Student: A phenylalanine sits on a loop near the end of the target, the dehydratase medium subunit from Bacillota. How does our starting nanobody meet it?

The target sequence: MEGSNTVIDNRPSVKVFYDCDHLSEADFVSVLLGIEEEGIPYDVQAEHCSSVLELAHNASLNSRLGVGVGISKEGIVLQHEKLDKAAPLFKIKLYQTELFRKIGANAARLVKKMPFKVLD

The starting binder: EVQLVESGGGLVQPGGSLTLSCAASGFTSDAPMMAWYRQAPGKKRELVAAIIDDIGPLYMDSVKGRFTISRDNAKNSVYLQMNSLRAEDTAVYYCARRGYRGGGEPSWGQGTLVTVSS

Here is the predicted structure of the unmutated complex.
């Protein structure tokens, strides 16, 4: 198991794009733990964008697995590349920290076609 | 414009079964996702099951093994077979269509009420 993004830069992965102007990775570690616990590779990318819908959409298009997570002050969005930007699969608020691990797990479960954890 | 019409809801006892149907009219060829959502009183609308193109059926954990979503592309219809119903499944069930084309909210139906009660 390797969590390094410097060795396998082109591997299929879930992409996590976040607003680095207002957040750091420490603010959403539980999302990443959720993805990792489900056994799917992910890569985190800092962006200068505050729109969570744009972040998630662009992440999904950047992902060779077609699955993206966007994170900003507006919340956390799980998206698939085939869905409209305005209509993401899941969206939670940033204050709902108890759901972070679940939405991360759901990103991996979308890749694996596994049943989703309930987010409420 | 696309119109979605849900049907099949009703009052059923716990353990019972219902089949929900959703027929789309006005457009048929570019809906990569058809889904069922539900909304219980005081709760937000939540995904129940979805079919996305090549990915196939996706379910929430809460309904896995009890509900089956299916799609008839020739009739532009989607179905939700609900078995082993529980009181917690009581909600208004909505059919939704989400397309590749951007520019707005998903298309929603009017909803069909499912009440699971003795």
């Amino acid at each position: 198991m390797e969590g390094s993004n410097t060795v396998i830069d082109n591997r299929p992965s879930v992409k996590v794009f976040y607003d680095c102007d207002h957040l750091s990775e420490a603010d959403f570690v539980s999302v990443l733990l959720g993805i990792e616990e489900e056994g799917i590779p992910y890569d985190v990318q800092a962006e200068h964008c505050s729109s969570v819908l744009e972040l998630a959409h662009n992440a999904s298009l950047n992902s060779r697995l077609g699955v993206g997570v966007g994170i900003s002050k507006e919340g956390i969005v799980l998206q698939h590349e085939k869905l409209d930007k305005a209509a993401p699969l899941f969206k939670i608020k940033l204050y709902q920290t108890e759901l972070f691990r679940k939405i991360g797990a759901n990103a991996a479960r979308l890749v694996k076609k596994m049943p989703f954890k309930v987010l409420d | 414009e696309v119109q979605l019409v849900e049907s099949g809801g009703g009052l059923v006892q716990p353990g019972g079964s219902l089949t929900l149907s959703c027929a789309a009219s006005g457009f048929t060829s570019d809906a990569p996702m058809m889904a069922w959502y539900r909304q219980a009183p005081g709760k937000k609308r939540e995904l129940v099951a979805a079919i996305i193109d090549d990915i196939g059926p996706l379910y929430m954990d809460s309904v896995k093994g009890r509900f089956t979503i299916s799609r008839d592309n020739a009739k532009n219809s989607v179905y939700l077979q609900m078995n082993s119903l529980r009181a917690e499944d009581t909600a208004v069930y909505y059919c939704a269509r989400r397309g590749y084309r951007g520019g707005g909210e998903p298309s929603w139906g009017q909803g069909t009420l499912v009440t699971v009660s003795s």

Tutor: Every structure and binding effect here is a model's prediction, and none is an experimental result. Numbering runs sequentially along each chain, without an antibody scheme.

That residue is Phe116. Binder Leu47, Leu58, Met60 and Asp61 gather around it, while Tyr59 and Asp61 make backbone hydrogen bonds with its main chain. Binder Asp61 also forms a salt bridge with target Arg109. At another target loop, binder Asp53 pairs with Lys82, and the binder's CDR3 reaches Ala87.

Student: What comes of the first step, Ile55→Tyr/Tyr59→Met in the binder's CDR2?

Tutor: The modelled interface deteriorates sharply. Ile55 lies against target His80 and Lys113, with a backbone hydrogen bond to the latter, and Tyr59 holds the target's main chain. The variant cannot be placed reliably, so neither change can be singled out. The starting design remains the incumbent, the best so far, on which the next step builds.

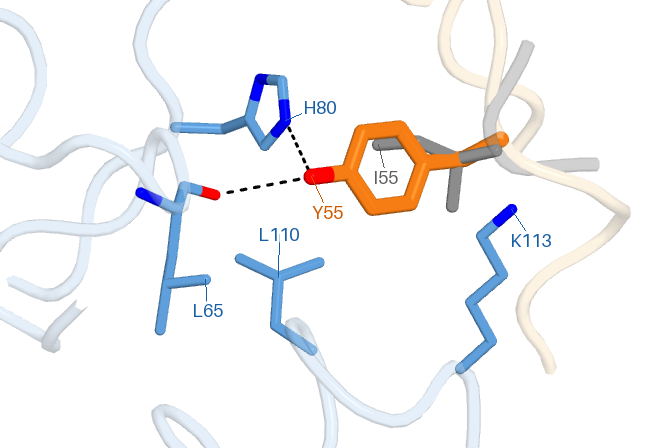
Binder Ile55→Tyr beside target Leu65, His80, Leu110 and Lys113, with the old side chain gray, the new one orange and target residues blue. Only one of the repeated predictions is pictured each time, with dashes for its possible hydrogen bonds; only those that persist from model to model count as bonds in the text.

Student: And Arg98→Ile/Gly103→Ser in CDR3?

Tutor: Predicted affinity is much higher, and both changes carry forward. Arg98 hydrogen-bonds to the backbone of target Ala87 and Pro88; isoleucine gives that up and nestles against target Leu83 as well as Ala87. Ser103 makes a backbone hydrogen bond to target Asp84, where glycine has no lasting contact.

Binder Gly99 also bonds to that aspartate, and binder Pro32 and Arg101 reach target Leu83 and His57 respectively, though Ile55 loses its hydrogen bond. A branched hydrocarbon plausibly suits this nonpolar patch and lets the loop settle, but the credit belongs to the pair.

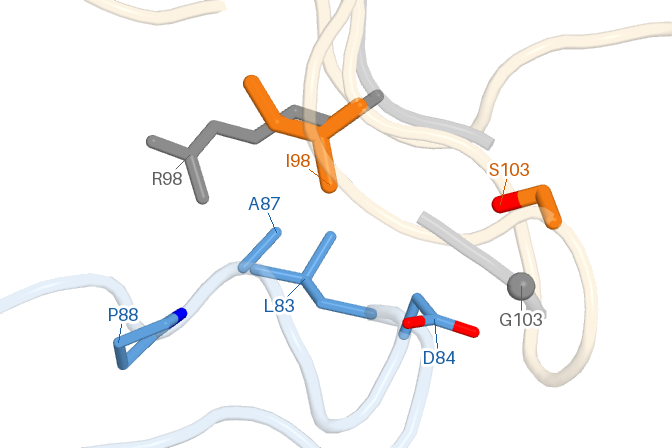
Arg98→Ile/Gly103→Ser with target Leu83, Asp84, Ala87 and Pro88.

Student: How does Asp54→Ile/Tyr59→Phe fare in CDR2?

Tutor: It is predicted to be very damaging. Asp54 forms a salt bridge with target Lys82, which isoleucine cannot do, whereas Tyr59 bonds through backbone atoms that phenylalanine shares. The lost charge is a reasonable suspect, but there is no trustworthy pose to check.

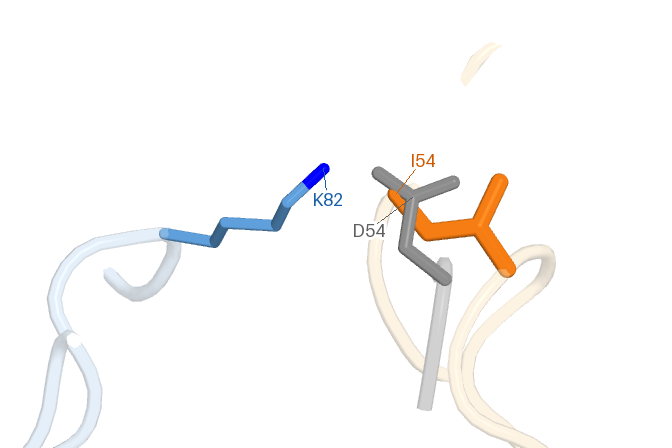
Asp54→Ile near target Lys82, overlaid on the incumbent's pose.

Student: What about Pro106→Met in CDR3?

Tutor: The modelled interaction gets weaker. Either residue touches target Ala87, and the variant even adds contacts, from binder Ile52 to target Leu83 and from binder Arg101 to the backbone of target Lys82. These don't explain the decline; perhaps proline's rigid ring helps shape the loop.

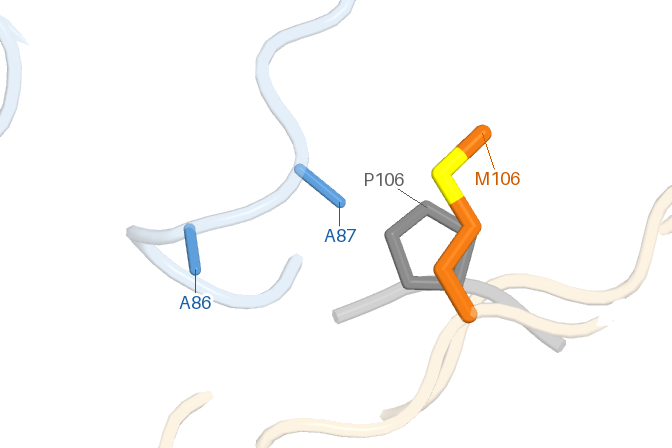
Pro106→Met beside target Ala86 and Ala87.

Student: Suppose the step is Ile98→Gly/Ser103→Gly.

Tutor: Predicted affinity is far lower, and no dependable pose emerges. Glycine removes the side chain that covers target Leu83 and Ala87, while the serine bonded to target Asp84 also goes. Since the starting design docks with Gly103, stripping position 98 seems the likelier cause, although it isn't isolated.

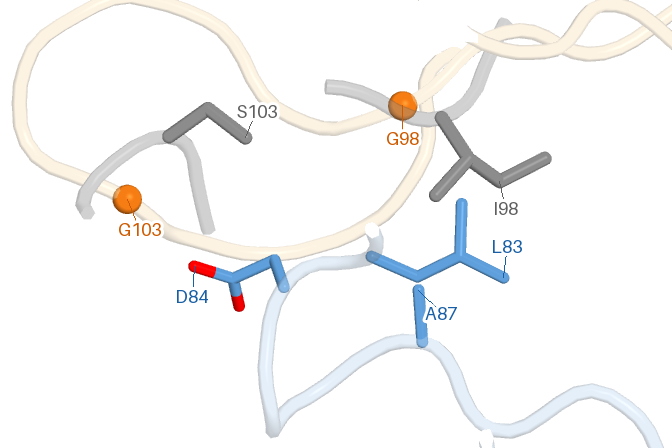
Ile98→Gly/Ser103→Gly on the incumbent's pose, with target Leu83, Asp84 and Ala87.

Student: What does Pro32→Ala do in CDR1?

Tutor: The modelled interface improves, and Ala32 joins the incumbent. Proline rests against target Lys82 and Leu83, while alanine only grazes them. Less contact doesn't itself explain a gain. Possibly the smaller, less constrained residue lets its neighbours fit more comfortably.

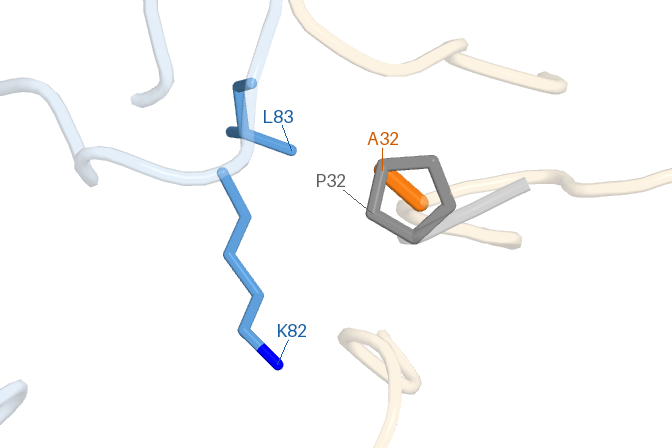
Pro32→Ala next to target Lys82 and Leu83.

Student: And Asp53→Met/Tyr59→Phe in CDR2?

Tutor: Predicted affinity is lower. Asp53 both touches target Lys82 and pairs with its positive charge, whereas neutral methionine hardly meets it. Phe59 keeps the backbone bond to target Phe116, so the missing salt bridge is the more plausible cause.

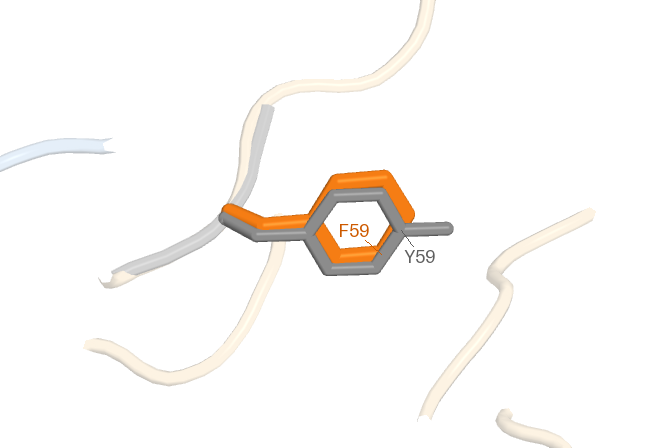
Tyr59→Phe, with no target residue near enough to draw.

Student: What happens with Tyr100→Arg in CDR3?

Tutor: It is predicted to be tolerated, without a gain, so the incumbent keeps tyrosine. The ring lies against target Lys82; arginine instead puts a positive charge near that lysine. Binder Ile52 picks up contact with the same lysine, which may offset some repulsion.

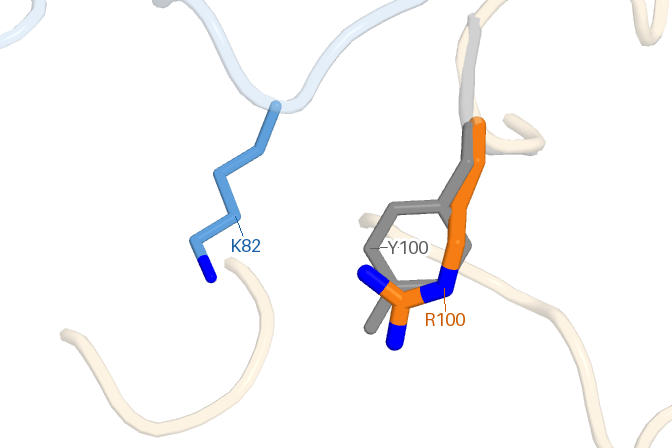
Tyr100→Arg beside target Lys82.

Student: And Leu58→Phe in CDR2?

Tutor: Predicted affinity is about the same, and leucine stays. Phenylalanine keeps the contacts with target Lys113 and Phe116 and extends to Leu110. Binder Ile55 regains its hydrogen bond, but binder Asp61 slips off target Pro115. The larger hydrophobic group seems to trade one contact for another.

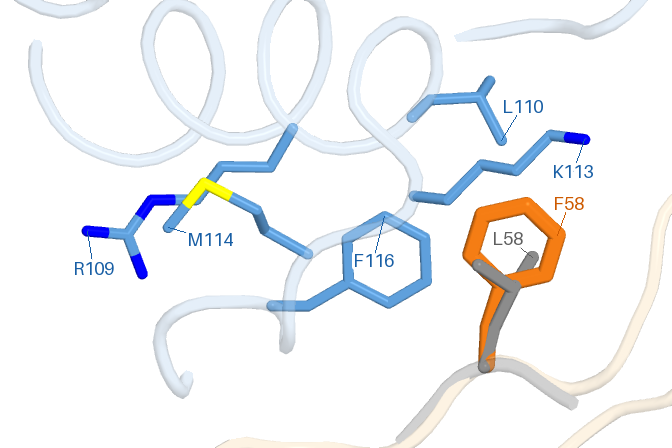
Leu58→Phe among target Arg109, Leu110, Lys113, Met114 and Phe116.

Student: How about Gly99→Lys in CDR3?

Tutor: The modelled interface deteriorates. Gly99 bonds main chain to main chain with target Asp84, while lysine merely brushes target Lys82, Leu83 and Asp84. Having no side chain probably allows the close approach this bond needs.

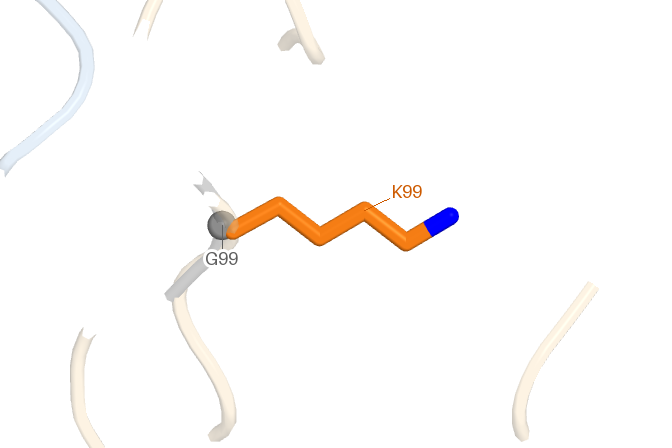
Gly99→Lys, with no target residue within drawing range.

Student: What follows from Tyr100→Leu/Gly102→Leu in the same loop?

Tutor: The modelled interaction gets much weaker. In the incumbent, Tyr100 leans on target Lys82 and Gly102 makes a backbone hydrogen bond to target Asp84. The variant's placement is too uncertain to show new contacts. Leucine may crowd the turn at 102, but losing the aromatic ring could also matter.

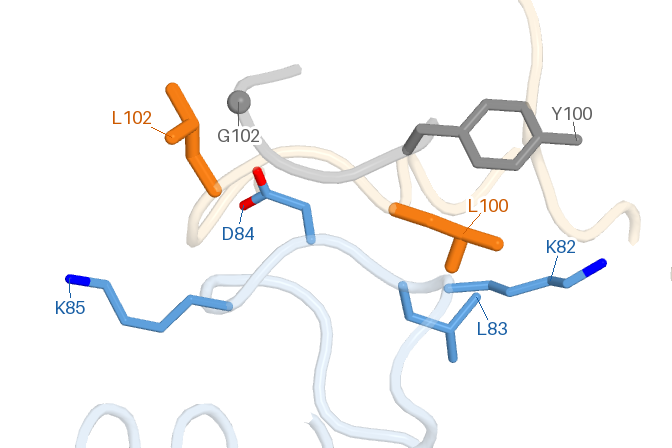
Tyr100→Leu/Gly102→Leu on the incumbent's pose, with target Lys82, Leu83, Asp84 and Lys85.

Student: And Leu58→Gly?

Tutor: That change is predicted to be severely damaging, leaving no credible docked arrangement. Leucine fills the space against target Lys113 and Phe116, and glycine has nothing to put there. Given that phenylalanine is tolerated, this position appears to need hydrophobic bulk more than one exact shape.

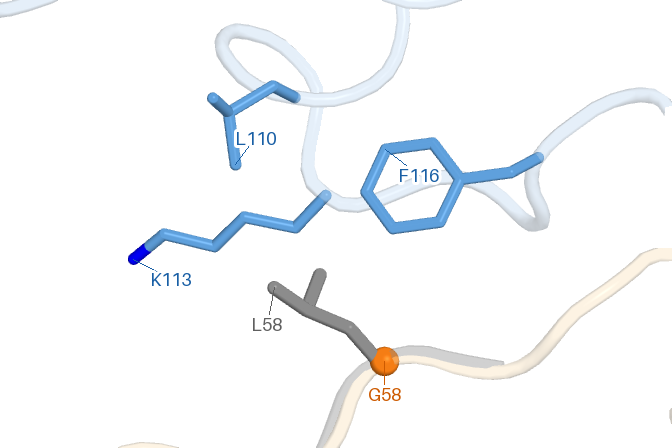
Leu58→Gly overlaid on the incumbent's pose, near target Leu110, Lys113 and Phe116.

Student: What does Gly102→Ala do?

Tutor: Predicted affinity is much lower. Alanine scarcely meets target Asp84, to which glycine hydrogen-bonds, and binder Gly99 loses its bond there too. Glycine can adopt backbone angles that other residues resist, so even an added methyl group may distort this stretch of CDR3.

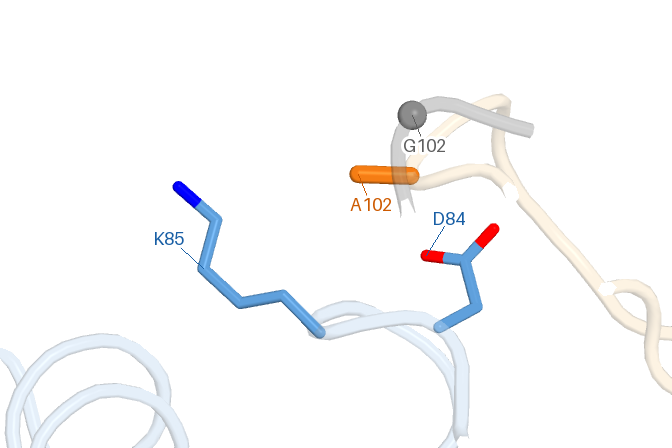
Gly102→Ala beside target Asp84 and Lys85.

Student: How does Leu58→Phe/Tyr59→His compare?

Tutor: The modelled interaction is essentially unchanged, so the incumbent stands. Phe58 again adds target Leu110, and binder Asp61 again leaves target Pro115, while binder Ile52 reaches target Leu89. His59 preserves the bond to target Phe116, as one might expect of a contact made by the backbone.

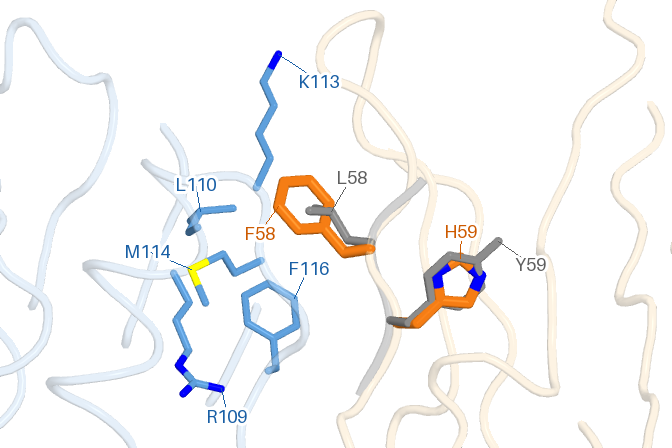
Leu58→Phe/Tyr59→His with target Arg109, Leu110, Lys113, Met114 and Phe116.

Student: And Asp53→Tyr/Ser103→Tyr, across CDR2 and CDR3?

Tutor: The modelled interface deteriorates greatly. Tyr53 still touches target Lys82 and hydrogen-bonds to its backbone, but cannot replace the salt bridge. Tyr103 loses serine's bond to target Asp84; binder Gly99 also lets go of that aspartate, and binder Tyr100 of the lysine. Lost charge and added bulk could both contribute.

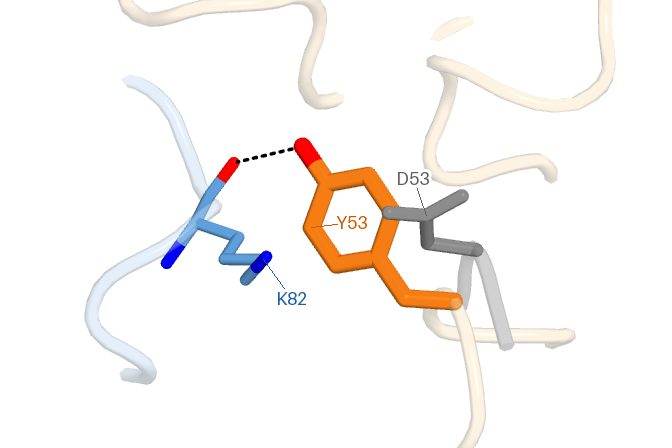
Asp53→Tyr next to target Lys82.

Student: What about Ala32→Ile/Arg101→Gly, across CDR1 and CDR3?

Tutor: Together they are predicted to be highly damaging, and the binder finds no reliable position. Ala32 only skims target Lys82 and Leu83, while Arg101 lies along target His57 and Leu61 on a helix. Isoleucine might crowd the first spot and glycine vacate the second, but their effects can't be separated.

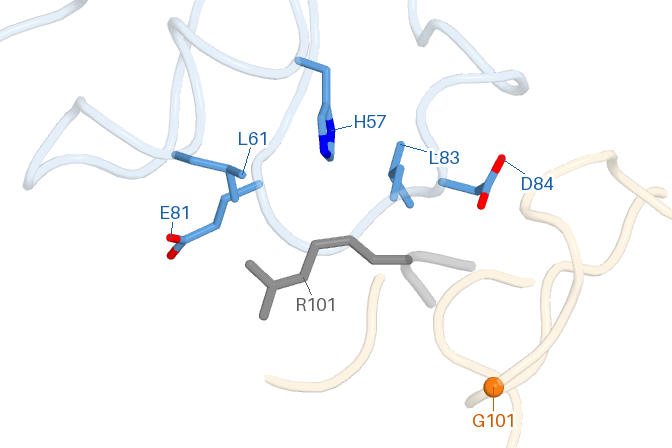
Arg101→Gly on the incumbent's pose, with target His57, Leu61, Glu81, Leu83 and Asp84.

Student: And Ile52→His/Gly99→Phe, in CDR2 and CDR3?

Tutor: The modelled interaction gets far weaker, and the binder shifts. Position 52 swaps faint contact with target Leu83 and Leu110 for faint contact with Lys82. Phe99 rests on target Asp84 without glycine's backbone bond.

Binder Asp53 loses its salt bridge and binder Leu47 leaves target Phe116. New contacts from binder Asp54, Ile55 and Leu58 apparently fail to compensate.

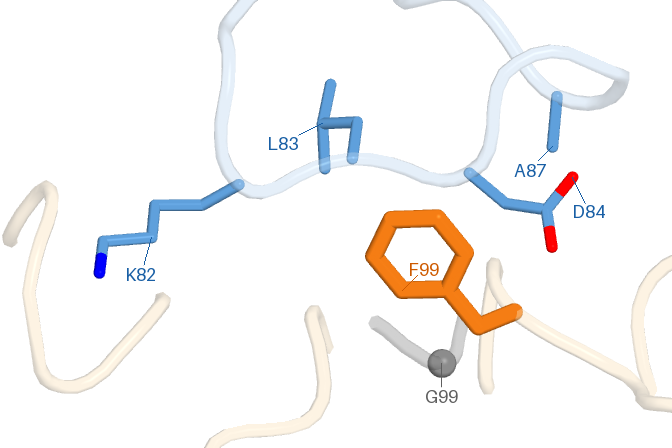
Gly99→Phe among target Lys82, Leu83, Asp84 and Ala87.

Student: What comes of Tyr100→Gln/Gly102→Lys?

Tutor: Predicted affinity is substantially lower. Gln100 makes only glancing contact with target Lys82, where tyrosine sits snugly. Lys102 retains a backbone bond to target Asp84, yet binder Gly99 loses its own. That echoes alanine at 102 and suggests a disturbed loop, though glutamine may share the blame.

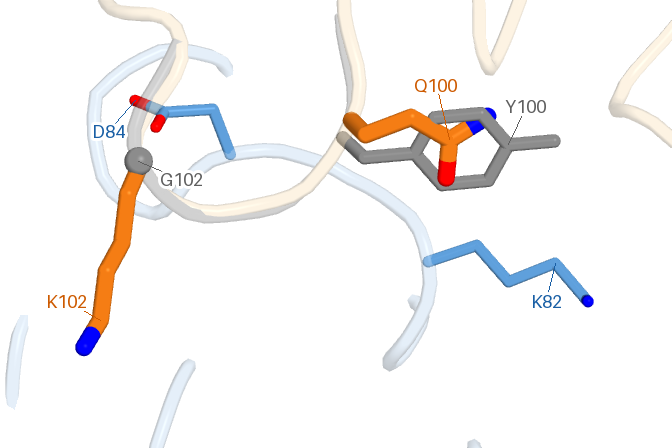
Tyr100→Gln/Gly102→Lys beside target Lys82 and Asp84.

Student: And Ile52→Val?

Tutor: The modelled interface deteriorates markedly. Isoleucine lightly touches target Leu83 and Leu110, and valine, one carbon smaller, has no persistent target contact. So small a loss doesn't explain so large an effect; isoleucine may support the binder's own loops.

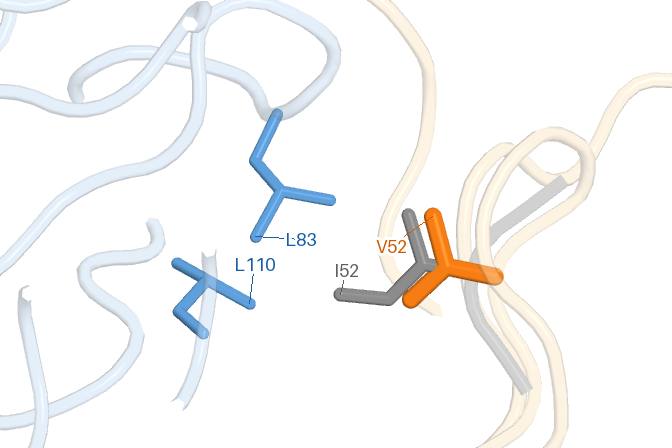
Ile52→Val near target Leu83 and Leu110.

Student: Which design comes out best overall?

Tutor: The incumbent carrying Pro32→Ala/Arg98→Ile/Gly103→Ser. Its predicted affinity is much higher than the starting design's, and its interface is modelled with confidence.

Its sequence: EVQLVESGGGLVQPGGSLTLSCAASGFTSDAAMMAWYRQAPGKKRELVAAIIDDIGPLYMDSVKGRFTISRDNAKNSVYLQMNSLRAEDTAVYYCARIGYRGSGEPSWGQGTLVTVSS

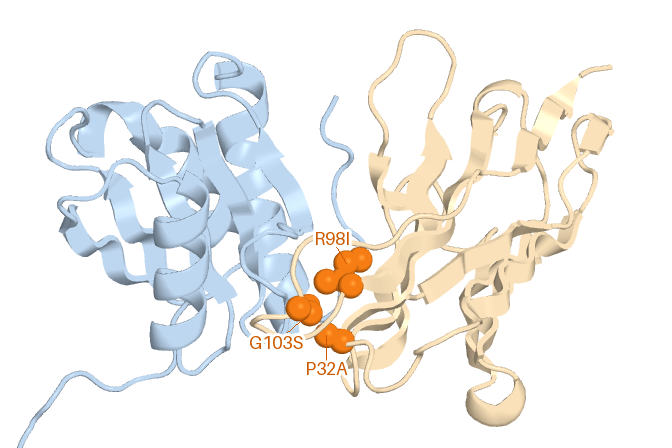
The whole final complex, with the target pale blue, the binder pale orange and side chains that differ from the start as orange spheres.

Student: So what does this target want from a binder?

Tutor: Around target Phe116, the predictions favor hydrophobic cover, with leucine or phenylalanine at binder position 58 and a backbone bond from 59. Binder Leu47, Met60 and Asp61 complete that patch, though no step varies them.

Along the target loop from Lys82 to Ala87, they favor binder aspartates at 53 and 54 facing the lysine, Ile98 on the nonpolar patch together with Ser103, and glycines at 99 and 102 presenting their backbone to target Asp84. They also favor small Ala32 and keeping Ile52 and Pro106, and less certainly Ile55 and Arg101, whose changes come only in pairs.

On these predictions, avoid removing the acidic partners of target Lys82, hollowing out binder position 58 or 98, or adding side chains at 99 and 102.